Q: The target is a bacterial SH3 domain-containing protein, or possibly one domain of it: MKFIAIRQHRSEFPNPITFQKGTYLNIGEKYLGENNWDHWFFCTVEGQSGGWVPEQIIDRVDENSGYALENYTAKELEVNAGDELKVDQSLNGWMWCTRIQDGESGWVPENLLVQKLK

The starting binder is a nanobody: QVQLVETGGGLVQPGGSLRLSCTASGFSIRHYSMNWVRQAPGKGLEWLSGISGYGGRTYYADSVKGRFTISRDNAKNTLYLQMNSLQPDDTAVYFCAKDYYPGSVTYGNIEDLGYWGQGTQVTVSS

Where do they meet?

A: Numbering each chain sequentially, the nanobody's CDR3 loop lies across an aromatic patch of target Tyr31, Trp37, Trp40, Trp52 and Trp94 and reaches a polar target loop, Arg7 to Glu12. CDR1 sits by target Glu29, Leu32 and Phe42, and CDR2 by target Glu12 and Phe13. All the structures and binding effects here come from computation rather than measurement.

Q: What does phenylalanine in place of Leu113 do in CDR3?

A: It is predicted to be harmful. Leu113 has no stable contact with the target, and the mutant cannot be placed reliably, so contacts do not explain the result.

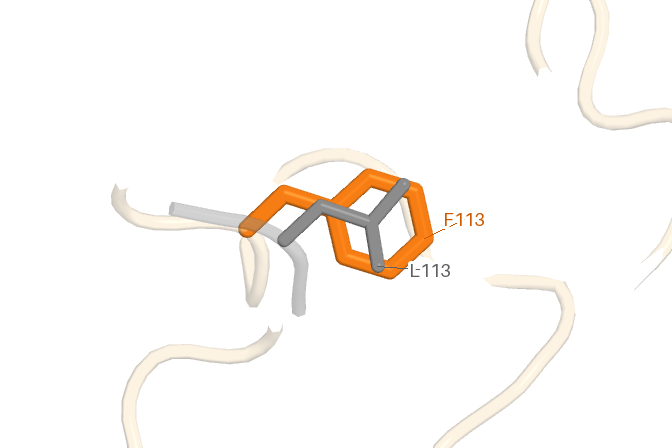
Phenylalanine (orange) in place of Leu113 (gray), with no target residue near enough to appear in the blue used for the target. Only one of the repeated predictions is pictured each time, with dashes for its possible hydrogen bonds; the text counts only contacts that most of the models share.

Q: And phenylalanine in place of Tyr32, in CDR1?

A: That is predicted to be very harmful. The binder's tyrosine rests against target Tyr31, Leu32 and Trp52 and hydrogen-bonds to Glu29 and the Leu32 backbone. The mutant's position is uncertain, but since only a hydroxyl is removed, a polar group on this ring probably matters.

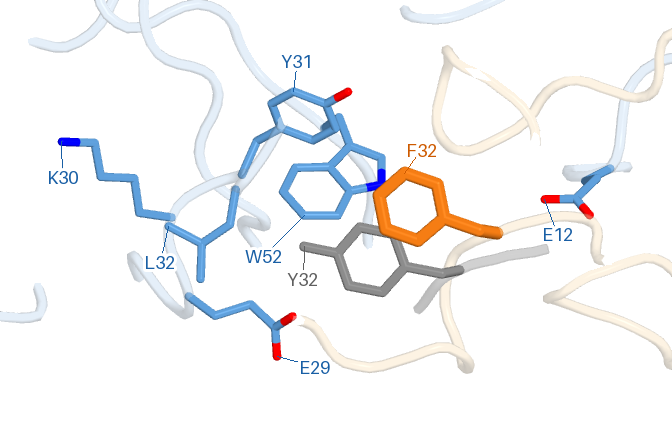
Phenylalanine in place of Tyr32, near target Glu29, Tyr31, Leu32 and Trp52.

Q: What about asparagine in place of Tyr59, in CDR2?

A: The mutation is predicted to be harmless but no gain, so it is not kept. Tyr59 only grazes target Arg10, so there seems little to lose. Asparagine makes no lasting contact, while binder Tyr107 picks up Arg10.

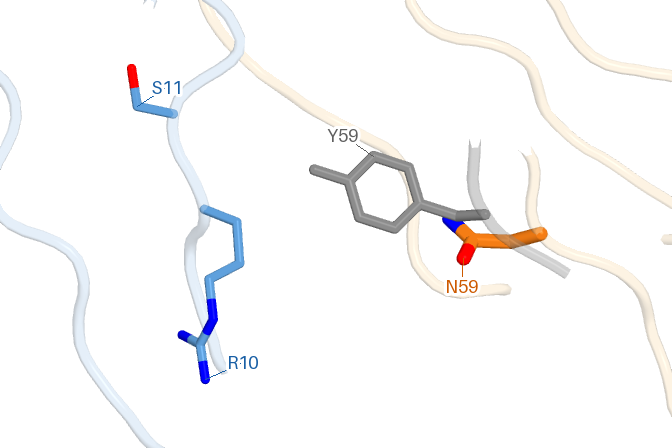
Asparagine in place of Tyr59, near target Arg10 and Ser11.

Q: Isoleucine in place of Ser28, in CDR1?

A: A harmful effect is predicted. Serine just brushes target Glu29, and the mutant has no dependable model, which leaves the cause unclear.

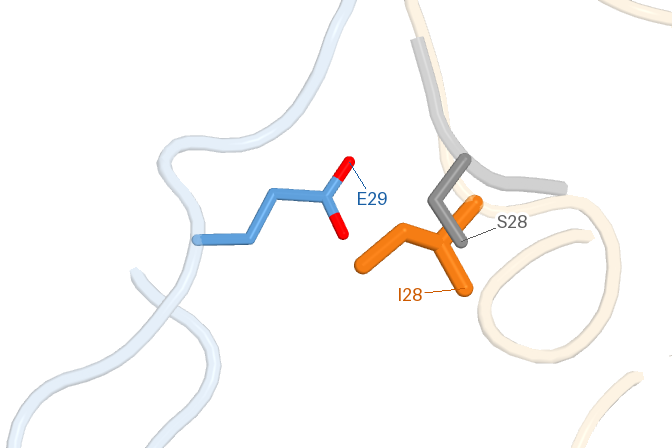
Isoleucine in place of Ser28, beside target Glu29.

Q: How does methionine in place of Tyr107 fare in CDR3?

A: It is predicted to be neutral and is not adopted. Tyrosine lies against target Gln8 and methionine against Arg10, apparently an even trade.

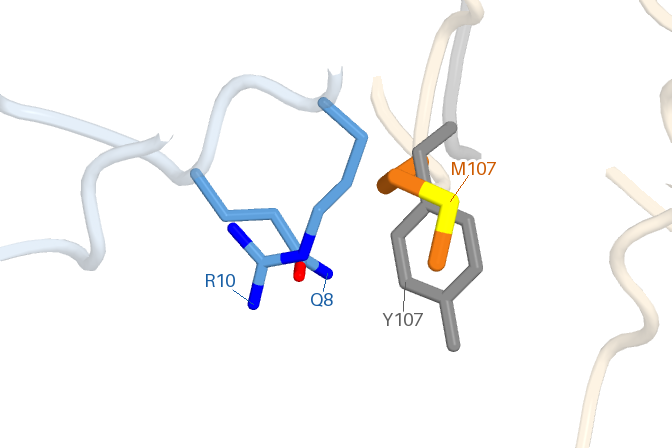
Methionine in place of Tyr107, with target Gln8 and Arg10.

Q: And isoleucine in place of nearby Val105?

A: Harmless, by the prediction, though no improvement. Valine skims target Arg10 and Glu12, whereas isoleucine meets Ser11 and Glu12 and bonds backbone to backbone with Arg10. Binder Tyr107 gains a backbone hydrogen bond to target Gln8, but binder Tyr54 loses its contact with target Pro14 and its bond to Ser49. These may cancel out, and the starting design remains the current lead.

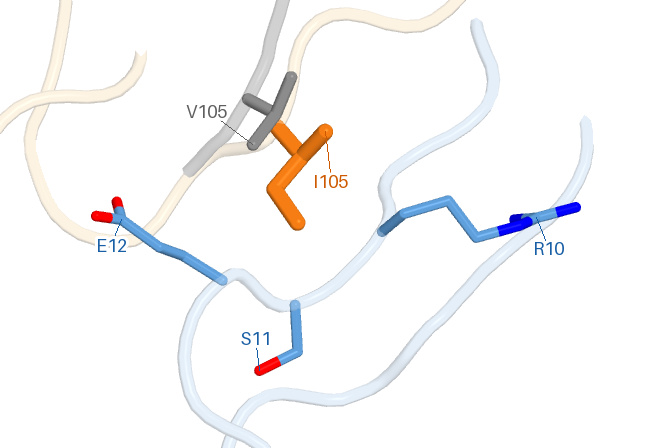
Isoleucine in place of Val105, along target Arg10, Ser11 and Glu12.

Q: What about isoleucine in place of Ser104, also in CDR3?

A: This is predicted to be harmful. Serine hydrogen-bonds to target His9 and touches Trp94. The mutant cannot be positioned with confidence, but a bulkier side chain without a hydroxyl may suit this partly polar spot poorly.

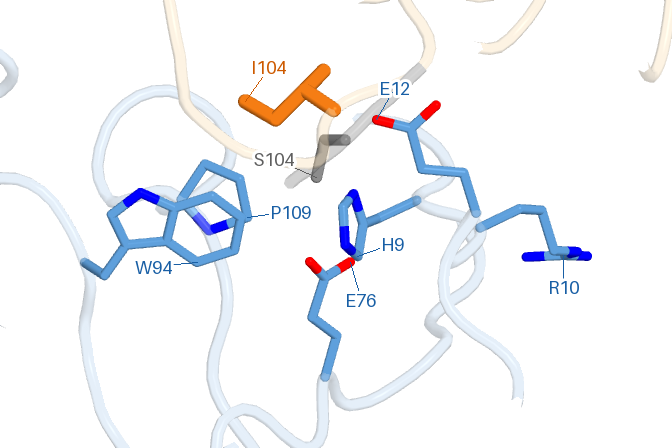
Isoleucine in place of Ser104, near target His9, Glu12, Glu76 and Trp94.

Q: Valine in place of Asn109, further along CDR3?

A: It is predicted to be helpful, and this mutant becomes the current lead. Both residues lean on target Arg7, and valine may better match the hydrocarbon part of that side chain. Binder Pro102 gains a backbone hydrogen bond to target Trp94, and binder Ser104 now touches target Ser11 and bonds to the Glu12 backbone. In exchange, binder Ser33 and Ser52 loosen from target Glu12, and binder Tyr54 loses its bond to target Ser49.

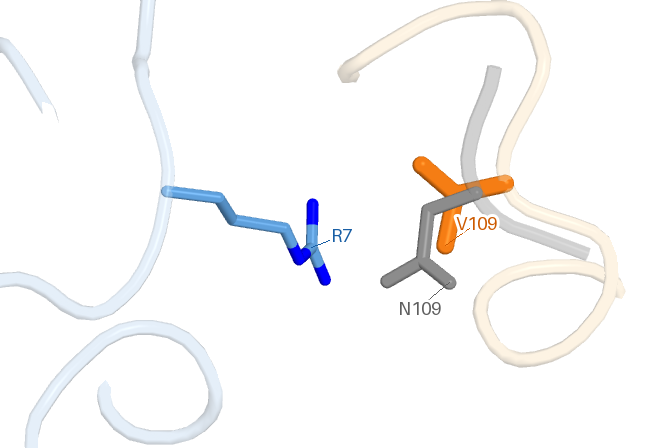
Valine in place of Asn109, beside target Arg7.

Q: What does arginine in place of Ser33 do in CDR1?

A: It is predicted to be strongly harmful. Like serine, arginine hardly contacts target Glu12, forming no salt bridge despite their opposite charges. Hydrogen bonds from binder Pro102 to target Trp94 and binder Asp112 to target Asn111 disappear, suggesting that the long side chain disturbs CDR3.

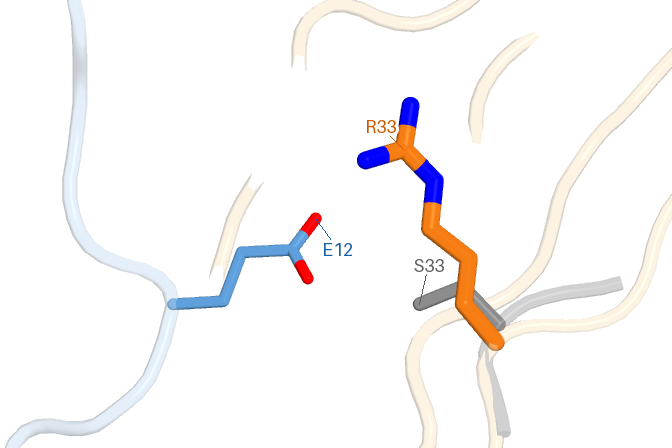
Arginine in place of Ser33, near target Glu12.

Q: And glutamate in place of Gly103, in CDR3?

A: A very harmful result is predicted. Glycine lightly touches target Phe13, Trp52, Glu76 and Trp94. No reliable arrangement emerges for the mutant, but glutamate plausibly crowds this space and repels Glu76.

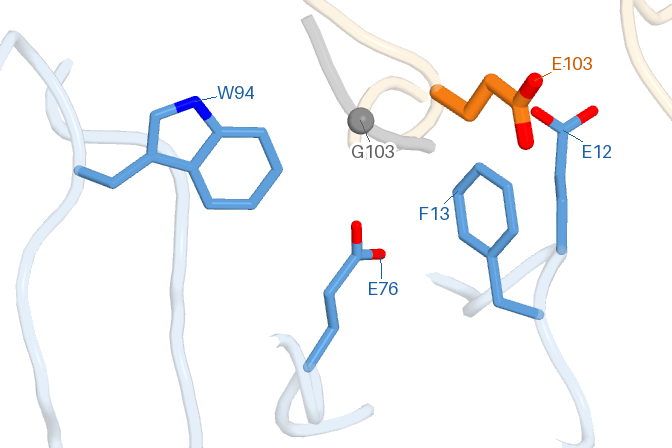
Glutamate in place of Gly103, overlaid on the current lead's pose, with target Glu12, Phe13, Glu76 and Trp94.

Q: How about leucine in place of Ser104?

A: That too is predicted to be very harmful. In the current lead, serine nestles against target Ser11 and Glu12, bonds to the Glu12 backbone, and bonds to Glu76 through both backbone and side chain. The mutant's placement is unresolved, but leucine cannot supply the hydroxyl's bonds.

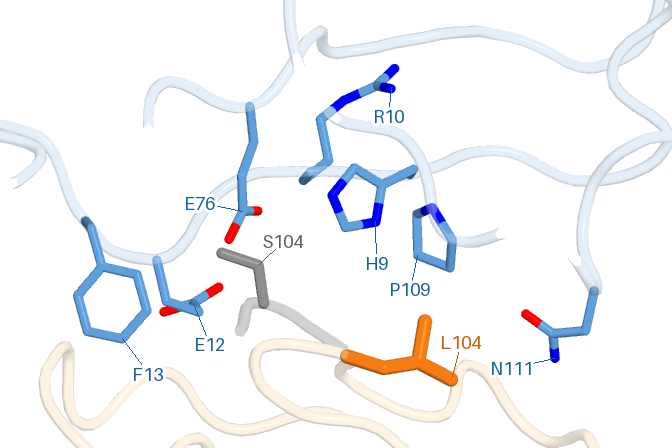
Leucine in place of Ser104, near target His9, Glu12, Phe13 and Glu76.

Q: And glycine in place of Ser104?

A: The prediction is again severely harmful. Of serine's contacts, only the backbone bond to target Glu76 survives, and binder Pro102 and Asp112 lose their bonds to target Trp94 and Asn111. Since larger and smaller replacements both suffer, the missing hydroxyl is the likely common cause.

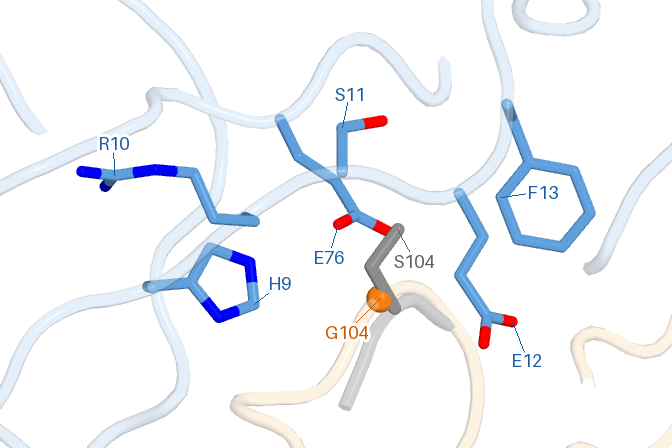
Glycine in place of Ser104, near target Ser11, Glu12 and Glu76.

Q: What happens with phenylalanine in place of His31, in CDR1?

A: It is predicted to be harmful. Either ring contacts target Glu29, Phe42 and Trp52, and binder Ser28, Ser52 and Tyr101 even gain interactions. However, binder Tyr32 leaves target Trp52, and binder Lys98 and Asp99 lose hydrogen bonds to target Tyr31, which may outweigh those gains.

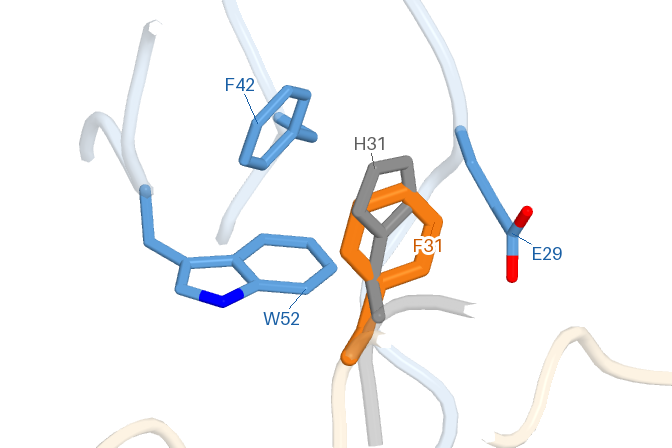
Phenylalanine in place of His31, with target Glu29, Phe42 and Trp52.

Q: Isoleucine in place of Pro102, in CDR3?

A: This mutation is predicted to be highly harmful. Proline sits among target Tyr31, Trp37, Trp40 and Trp52, with its backbone bonded to Trp94. The mutant yields no trustworthy complex. Proline's rigid ring probably both fits the aromatic faces and holds the loop's shape.

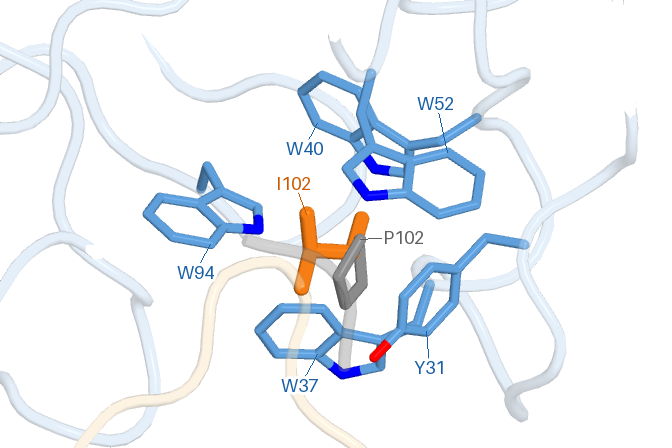
Isoleucine in place of Pro102, amid target Tyr31, Trp37, Trp40, Trp52 and Trp94.

Q: What about histidine in place of Tyr32?

A: It is predicted to be helpful and joins Val109 in the current lead. Histidine gives up packing against target Leu32 but keeps the bond to its backbone and the contacts with Tyr31 and Trp52. Binder Ser52 also gains a bond to target Glu12. Unlike phenylalanine, histidine has a polar ring, which may explain their different outcomes.

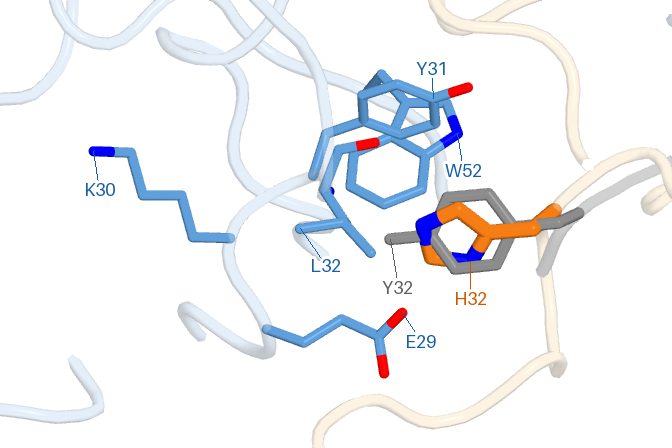
Histidine in place of Tyr32, near target Glu29, Tyr31, Leu32 and Trp52.

Q: And leucine in place of Tyr100, in CDR3?

A: A helpful effect is predicted, so the current lead takes this mutation too. Both residues contact target Trp37, but leucine adds a backbone hydrogen bond to target Tyr31. Binder Asp99 gains packing and another bond with that tyrosine, and binder Tyr115 reaches target Glu34. The smaller side chain may let CDR3 settle closer, although binder His32 and Ser52 lose their bonds to target Leu32 and Glu12.

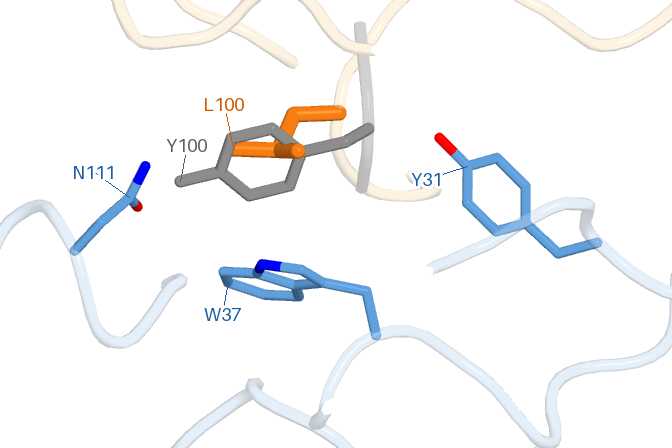
Leucine in place of Tyr100, near target Tyr31, Trp37 and Asn111.

Q: What does asparagine in place of Val109 do now?

A: Restoring the original residue is predicted to be harmful, so valine stays. Both touch target Arg7, and binder Thr106 even gains a bond to the target's Gln8 backbone. The contacts do not explain the drop, but it agrees with the earlier preference for valine.

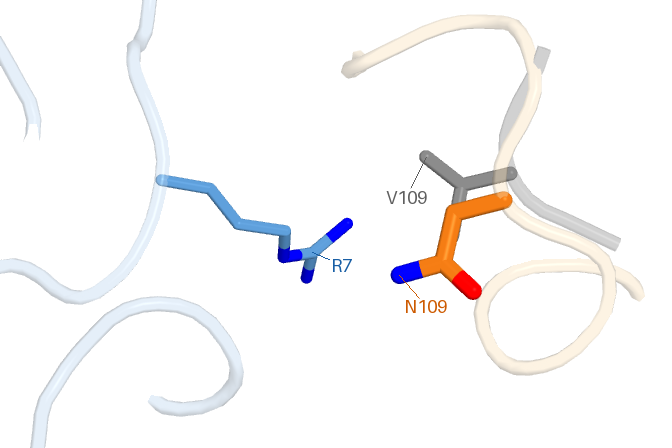
Asparagine in place of Val109, beside target Arg7.

Q: Which design comes out best?

A: The one carrying His32, Leu100 and Val109, which has a confidently modelled interface and is predicted to be far better than the start: QVQLVETGGGLVQPGGSLRLSCTASGFSIRHHSMNWVRQAPGKGLEWLSGISGYGGRTYYADSVKGRFTISRDNAKNTLYLQMNSLQPDDTAVYFCAKDLYPGSVTYGVIEDLGYWGQGTQVTVSS

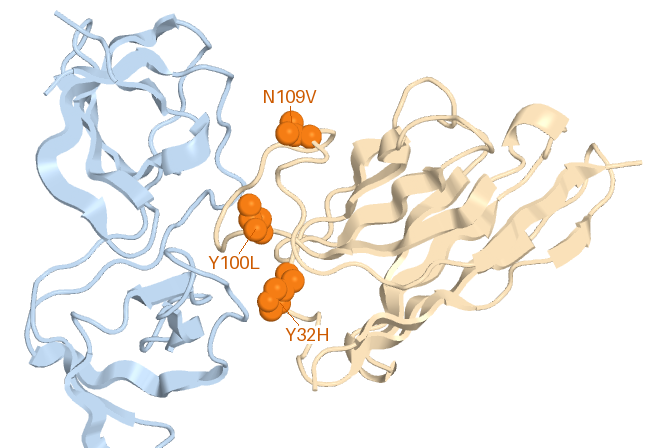
The final complex, with the target pale blue, the binder pale orange, and the side chains of His32, Leu100 and Val109 as orange spheres.

Q: So what does this target want from a binder?

A: The predictions favor a CDR3 with proline at 102 against the target's aromatic patch, glycine at 103 where room appears tight, and serine at 104 bonding to target Glu12 and Glu76. Binder residues 98 to 101 hydrogen-bond to target Tyr31, with leucine preferred to tyrosine at 100. Beside target Arg7, which forms a salt bridge with binder Asp112, valine is preferred to asparagine at 109. In CDR1, the polar ring of histidine is favored at both 31 and 32.

The predictions argue against phenylalanine at binder positions 31, 32 or 113, isoleucine at 28, arginine at 33, and every replacement tried from 102 to 104. Positions 59, 105 and 107 each tolerate the one substitution tried. Extra contacts alone do not ensure better predicted binding, especially when hydrogen bonds to the target's aromatic patch are lost.